Interviewer: The target is an ESAT-6-like protein from Actinomycetaceae.

Target sequence: MSDILYNYGQIEQAVADMGAGVNSLNGKLEDMDSQLRQLQSSWDGQAKQAYEVSKAKWTDGMNGIVEILQSVSAAVSEARQSAEATDSRNAAAFGG

Starting minibinder: NHSLSPETRRRLEAIKDFYVAIFRELQRDVAGNLRGLGLNADADRAENHIDKRVEELDEYVARQ

The predicted pose of the binder on its target:
Amino acid sequence: MSDILYNYGQIEQAVADMGAGVNSLNGKLEDMDSQLRQLQSSWDGQAKQAYEVSKAKWTDGMNGIVEILQSVSAAVSEARQSAEATDSRNAAAFGG
Amino acid sequence: NHSLSPETRRRLEAIKDFYVAIFRELQRDVAGNLRGLGLNADADRAENHIDKRVEELDEYVARQ
């Protein structure tokens, strides 16, 4: 809990890096989806359905991860803003 | 009574295996990074969320 506040920059960089990783994985899936749509006319209905169910599960999984990352980012952003406001008041009081 | 052709079974398993591998890559990256930052509760949430999605996909394919 308390450690999150003293590592603001480190956490923000890690969240950005994880977001880039999520985007990279989504890119791989979009490329696969595009290639598979070109071939889906030859698939039976159960294979097509399994693909669509798998996409929906991936979407659910990715959205939950993104929500966790957004929550972490928002908490760090608010803590950083609060710390910066405190520093500005202190600097003004003592000529900084 | 619902006997899948060998090719349909292979496609279902290949699709499942592909998505499970991607889920595990996402899980390892995110939960590992969050734990490395000391954000263990967030790491547990991410790990449990992905575990649940993999379980649901495995169960879906097993029922086919």
């Amino acid at each position: 809990m308390s450690d999150i506040l003293y590592n603001y920059g480190q956490i923000e960089q890690a969240v950005a890096d994880m977001g880039a990783g999520v985007n990279s994985l989504n890119g791989k899936l979009e490329d696969m989806d595009s290639q598979l749509r070109q071939l889906q006319s030859s698939w039976d209905g159960q294979a097509k359905q399994a693909y669509e169910v798998s996409k929906a599960k991936w979407t659910d999984g990715m959205n939950g991860i993104v929500e966790i990352l957004q929550s972490v980012s928002a908490a760090v952003s608010e803590a950083r803003q609060s710390a910066e406001a405190t520093d500005s008041r202190n600097a003004a009081a003592f000529g900084g | 009574n619902h006997s899948l052709s060998p090719e349909t079974r292979r496609r279902l398993e290949a699709i499942k295996d592909f998505y499970v591998a991607i889920f595990r890559e996402l899980q390892r990256d995110v939960a590992g990074n969050l734990r490395g930052l000391g954000l263990n509760a967030d790491a547990d949430r991410a790990e449990n969320h992905i575990d649940k999605r993999v379980e649901e996909l495995d169960e879906y394919v097993a029922r086919q």

Designer: All structures and outcomes here come from computational prediction, and real binding may differ.

Interviewer: What does Phe18Leu do in the binder's first helix?

Designer: It makes a far poorer predicted binder. Phe18 lies against the target's Leu29 and Met32, and with leucine the model cannot place the binder reliably. That hydrophobic patch probably needs the broad ring, so we keep the starting sequence as the working design.

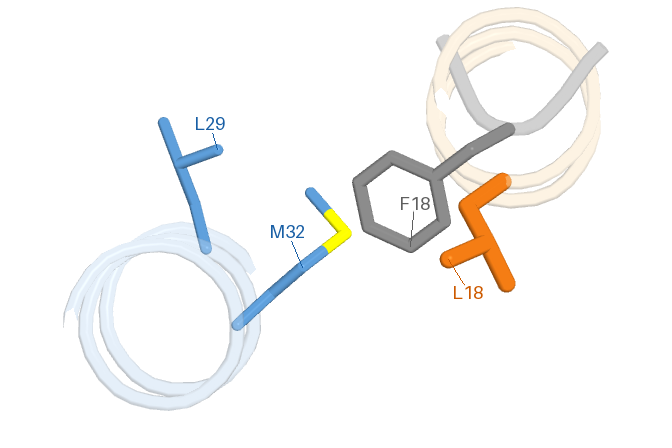
Phe18Leu beside target Leu29 and Met32, with the old side chain gray, the new one orange and target residues blue. Here and below, any dashes link polar atoms that lie close in one sampled model; the description keeps to bonds found in a majority of the models.

Interviewer: And the same swap further along, Phe23Leu?

Designer: The modelled interface is about as good as before. Phe23 touches the target's Lys57 and Trp58, while leucine keeps Trp58 and trades Lys57 for Gly61. A ring seems dispensable here, but with no gain, phenylalanine stays.

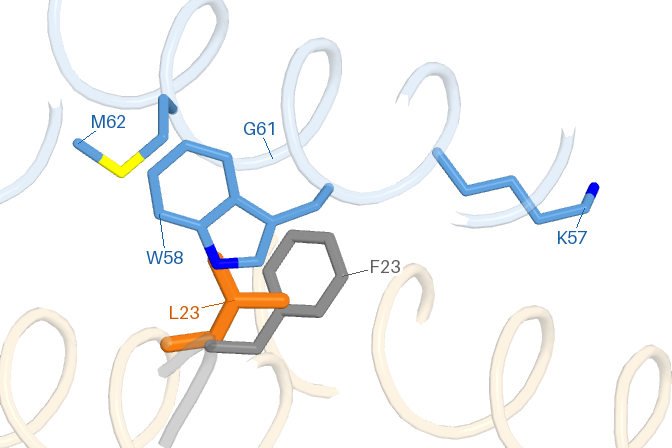
Phe23Leu with target Lys57, Trp58, Gly61 and Met62.

Interviewer: What about Leu39Val, in the loop between the binder's helices?

Designer: That is expected to hurt. Both side chains only graze the target's Ile11 and Val72, so the local contacts don't explain it. Valine branches close to the backbone and may suit the turn less well.

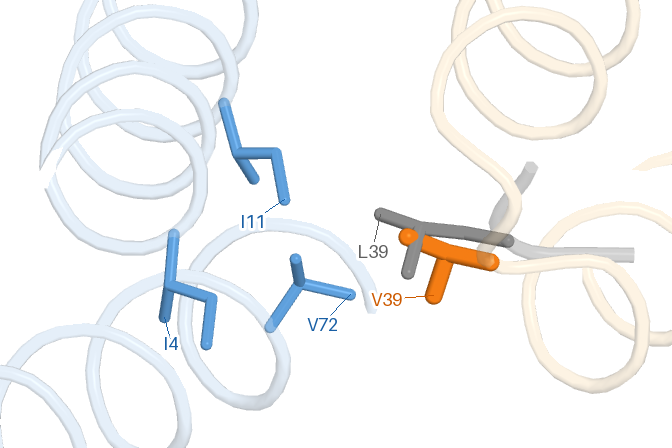
Leu39Val with target Ile4, Ile11 and Val72.

Interviewer: How does Phe23Trp fare?

Designer: The modelled interface deteriorates sharply. Tryptophan keeps the target's Lys57 and Trp58 and adds Gly61, but its bulk may shift the binder's seating. Far away, the binder's Thr8 loses its hydrogen bond to the target's Asp44, though that also happens harmlessly with Phe23Leu.

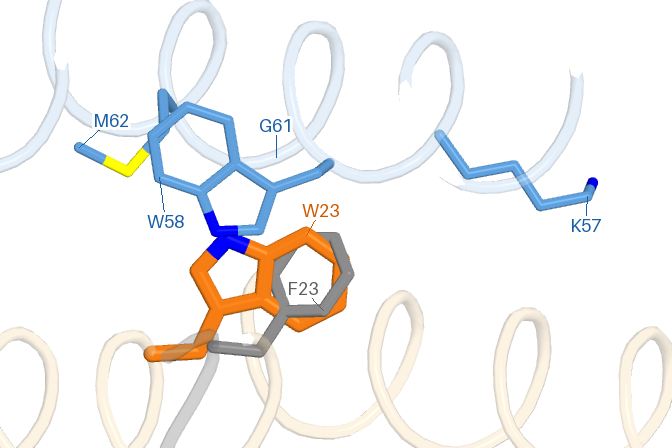
Phe23Trp with target Lys57, Trp58, Gly61 and Met62.

Interviewer: And Phe23Tyr?

Designer: This mutant is expected to be a much weaker binder. Tyrosine hydrogen-bonds to the target's backbone at Lys57 and Trp58 and touches Trp58, Gly61 and Met62. I suspect those bonds don't repay the cost of squeezing a polar hydroxyl into a site that accepts phenylalanine and leucine.

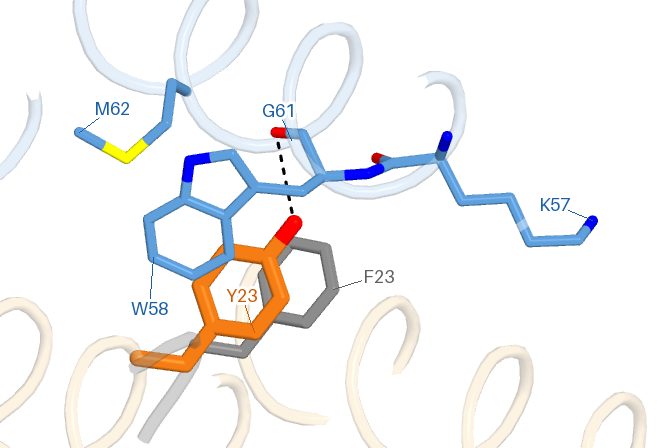
Phe23Tyr with target Lys57, Trp58, Gly61 and Met62.

Interviewer: What happens with Gln64Leu, at the binder's C-terminus?

Designer: It is a poorer predicted binder. Glutamine brushes the target's Gln46, and leucine brushes Ala50 instead. Contacts this faint explain little, though leucine may bring a greasy surface without finding anywhere to bury it.

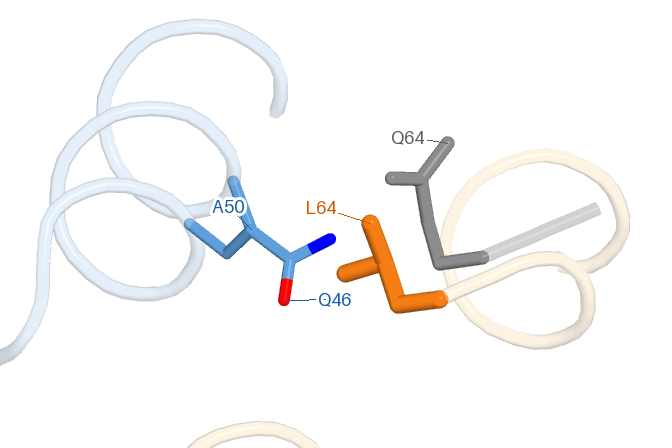
Gln64Leu with target Gln46 and Ala50.

Interviewer: Back in the first helix, what about Ile15Ala?

Designer: It is expected to hurt badly. Ile15 nestles against the target's Trp43 and Tyr51, whereas alanine only skims Met32, Leu36 and Tyr51. A lone methyl group probably leaves a hollow beside those aromatic rings.

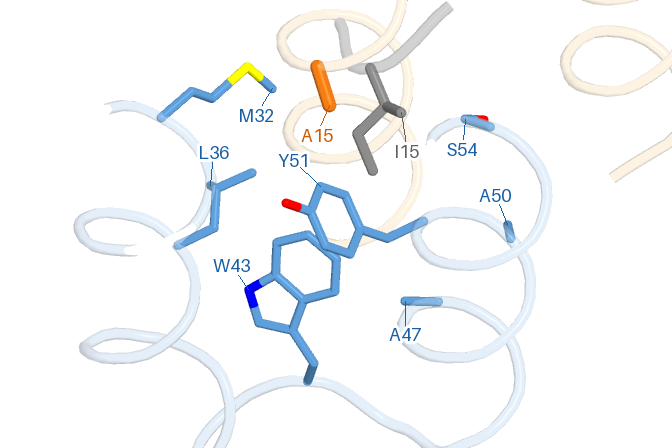
Ile15Ala with target residues including Met32, Leu36, Trp43 and Tyr51.

Interviewer: What does Leu26Glu do?

Designer: The modelled interface deteriorates severely, leaving the binder's position uncertain. Leu26 sits among the target's Leu25, Trp58 and Ile65. Glutamate would have to shed its water there with no positive partner to compensate, which is the likely trouble.

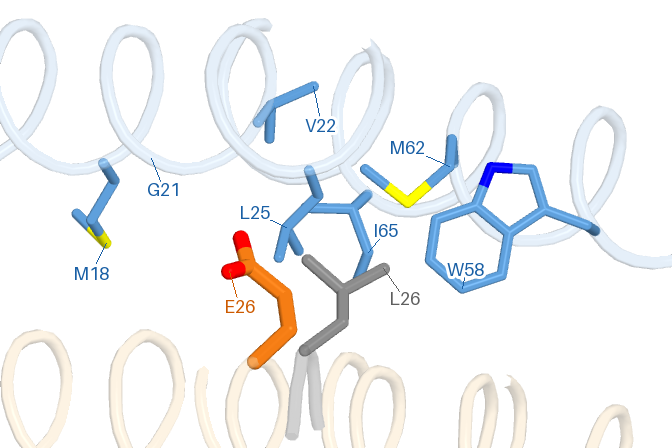
Leu26Glu with target residues including Leu25, Trp58 and Ile65.

Interviewer: How about Gln64Met?

Designer: Predicted binding is essentially unchanged. Methionine rests against the target's Gln46 and Ala50, making fuller contact than glutamine. Being unbranched and flexible, it may settle where leucine cannot, but the extra contact earns nothing and Gln64 stays.

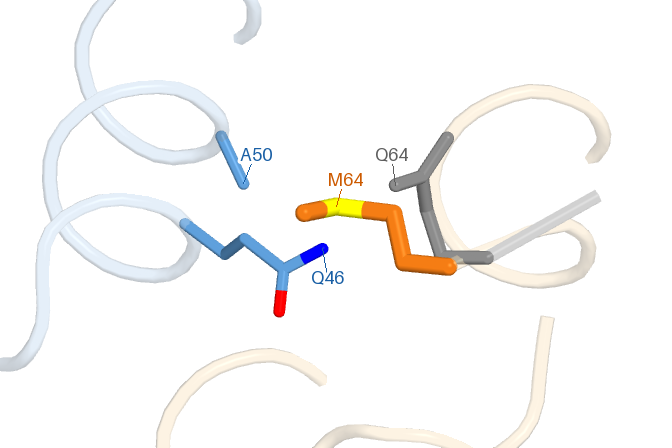
Gln64Met with target Gln46 and Ala50.

Interviewer: What of Ile50Val, in the binder's second helix?

Designer: It gives a much poorer predicted binder. Ile50 reaches the target's Gly61 and Ile65, and valine, one carbon shorter, keeps only Ile65. Glycine has no side chain, so the binder probably needs that extra length to fill the space above it.

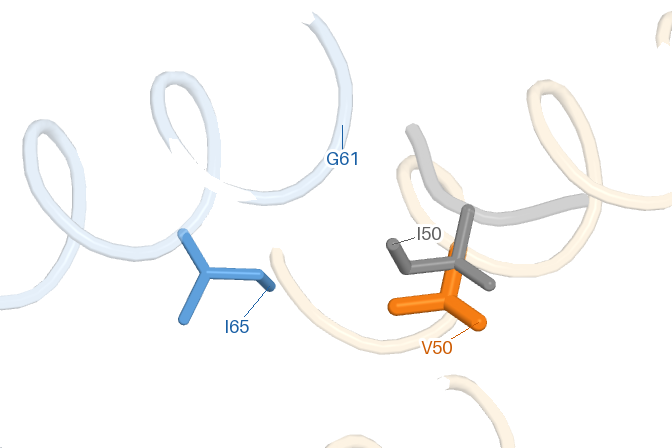
Ile50Val with target Gly61 and Ile65.

Interviewer: And Phe23Val?

Designer: We expect a far weaker binder, and the model finds no trustworthy arrangement for the pair. Valine may be too short to cover the target's Trp58 as phenylalanine and leucine do, and it is less comfortable in a helix. With tryptophan and tyrosine also faring badly, this site seems to accept only a narrow range of nonpolar shapes.

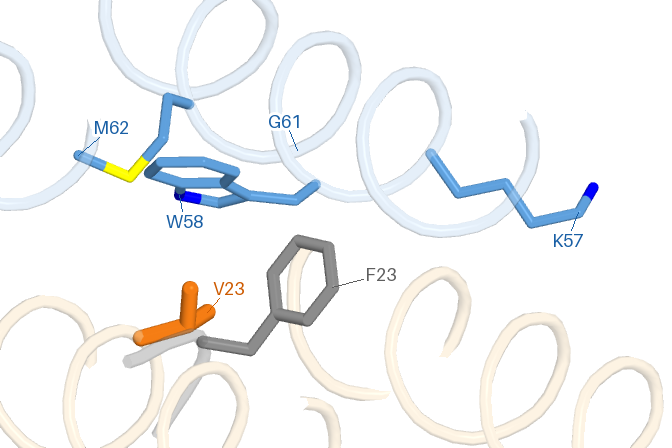
Phe23Val with target Lys57, Trp58, Gly61 and Met62.

Interviewer: What comes of Leu34Trp, toward the end of the first helix?

Designer: That swap is expected to hurt greatly. Leu34 leans on the target's Met18, and with tryptophan the modelled complex becomes too uncertain to read. The double ring may simply not fit where leucine does.

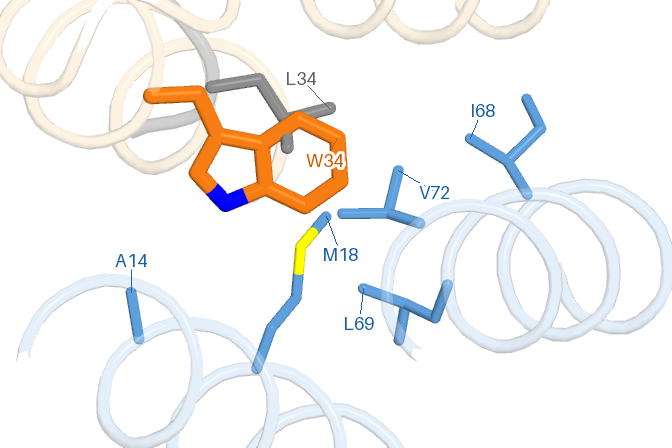
Leu34Trp with target Ala14, Met18, Ile68, Leu69 and Val72.

Interviewer: And Arg11Tyr, early in that helix?

Designer: The modelled interface deteriorates. Arg11 lies along the target's Trp43 and Ala47, and tyrosine retains only Trp43. The neutral mutants lose that Ala47 contact too, so the cost more plausibly comes from giving up arginine's flexibility or charge.

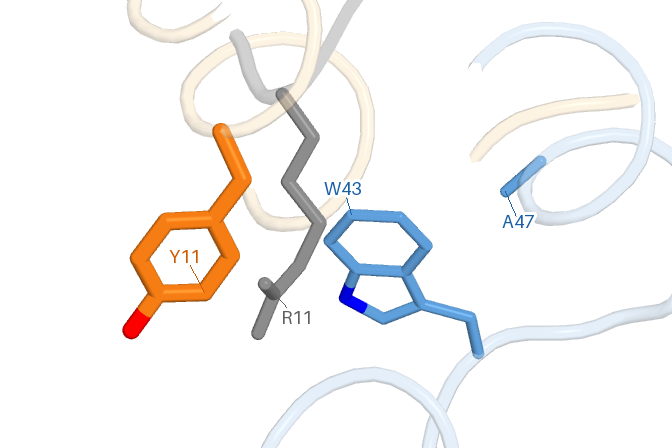
Arg11Tyr with target Trp43 and Ala47.

Interviewer: What does Ile50His do?

Designer: It is a far poorer predicted binder, with no dependable placement on the target. A flat, polar ring is probably a bad substitute for isoleucine against the target's Gly61 and Ile65. Together with valine, it suggests that this position needs both reach and hydrophobicity.

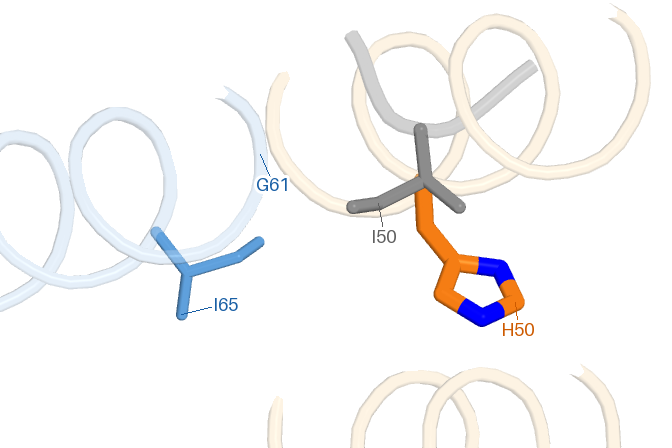
Ile50His with target Gly61 and Ile65.

Interviewer: Further along the second helix, how does Leu57Val fare?

Designer: Expect a much weaker binder. Leu57 contacts the target's Ser54, while valine meets Lys57 and Trp58 instead. Those contacts don't account for so large a drop, but the shorter, beta-branched side chain may unsettle the helix or its seating.

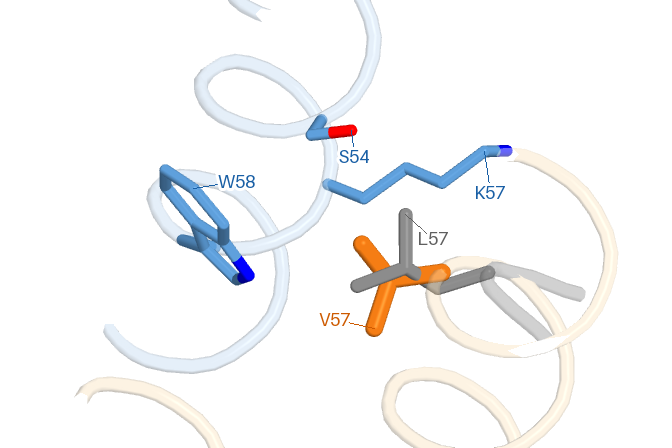
Leu57Val with target Ser54, Lys57 and Trp58.

Interviewer: And Arg53His, in the same helix?

Designer: That one is expected to hurt. Arg53 stretches over the target's Asp60 and Gly61. Histidine keeps Gly61, touches Lys57 and hydrogen-bonds to its backbone, but leaves Asp60. The new bond apparently doesn't make up for losing a long, positive side chain beside that acidic residue.

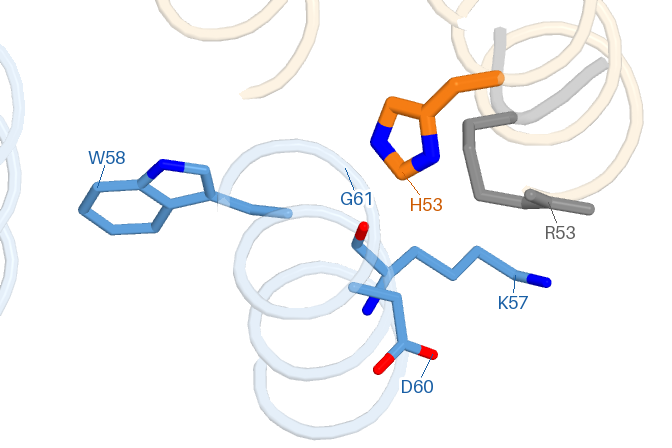
Arg53His with target Lys57, Trp58, Asp60 and Gly61.

Interviewer: What happens with Asp29Phe, in the first helix?

Designer: The modelled interface improves. Asp29 hardly reaches the target's Met18, while phenylalanine lies against both Met18 and Gly21, although the binder's Val30 gives up its own Met18 contact. The ring likely suits the flat surface left by glycine, and it replaces a charge beside a greasy patch. This mutant becomes the working design.

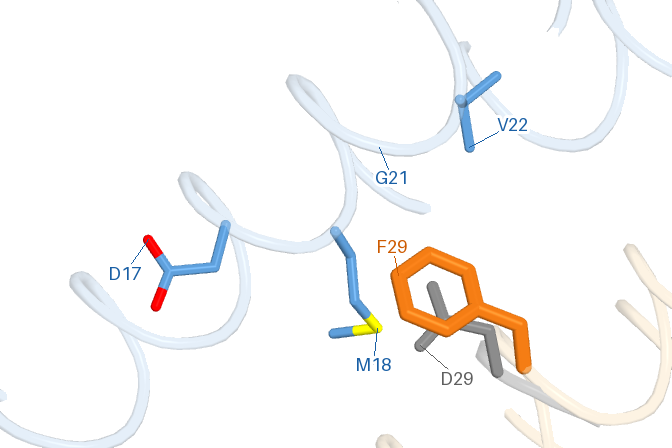
Asp29Phe with target Asp17, Met18, Gly21 and Val22.

Interviewer: And Ile22Phe on top of that?

Designer: It is a better predicted binder than the working design, so it is kept. Ile22 touches the target's Leu29 and Trp58, and phenylalanine holds both while extending to Leu25, Lys28 and Met32. The binder's Phe29 also gains the target's Val22. The ring seems to fill space that isoleucine leaves open.

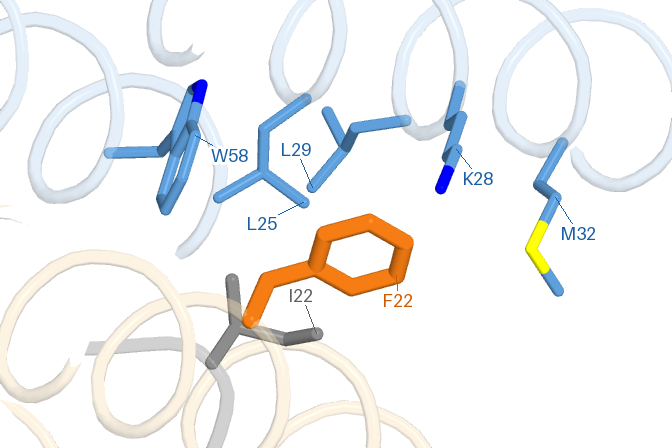
Ile22Phe with target Leu25, Lys28, Leu29, Met32 and Trp58.

Interviewer: Which design comes out best overall?

Designer: The one with Asp29Phe+Ile22Phe. It is expected to be a much stronger binder than the start, and its interface is modelled with confidence.

Final sequence: NHSLSPETRRRLEAIKDFYVAFFRELQRFVAGNLRGLGLNADADRAENHIDKRVEELDEYVARQ

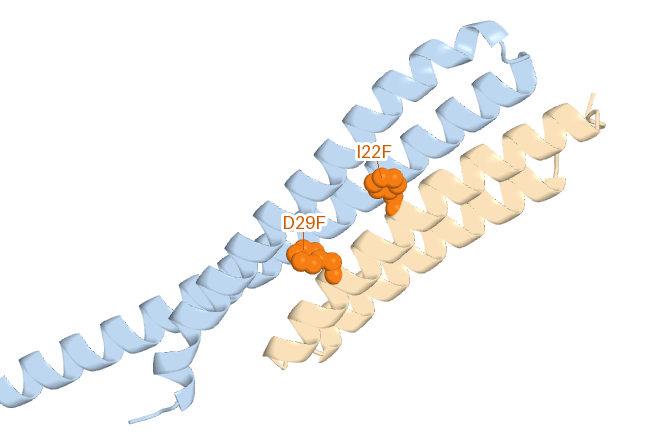
The whole final complex, with the target pale blue, the binder pale orange and the side chains changed from the start as orange spheres.

Interviewer: So what does this target want from a binder?

Designer: The predictions favor a well-fitted hydrophobic stripe along the binder's first helix. That means Ile15 against the target's Trp43 and Tyr51, Phe18 and Phe22 around its Leu29 and Met32, Leu26 beside its Trp58 and Ile65, and Phe29 and Leu34 at its Met18. Binder position 23 takes phenylalanine or leucine. On the second helix, they favor Ile50 over the target's Gly61 and Ile65, with leucine at binder position 57. Arginine is preferred to the alternatives tried at binder positions 11 and 53, and leucine to valine at 39, while extra contact at the tail brings no benefit.

They disfavor shortening the core side chains, putting charged or polar groups at 23, 26 or 50, and forcing tryptophan into 23 or 34. New contacts and hydrogen bonds alone don't ensure a gain. The predicted gains come from placing phenylalanine where nonpolar target surface appears to be left uncovered.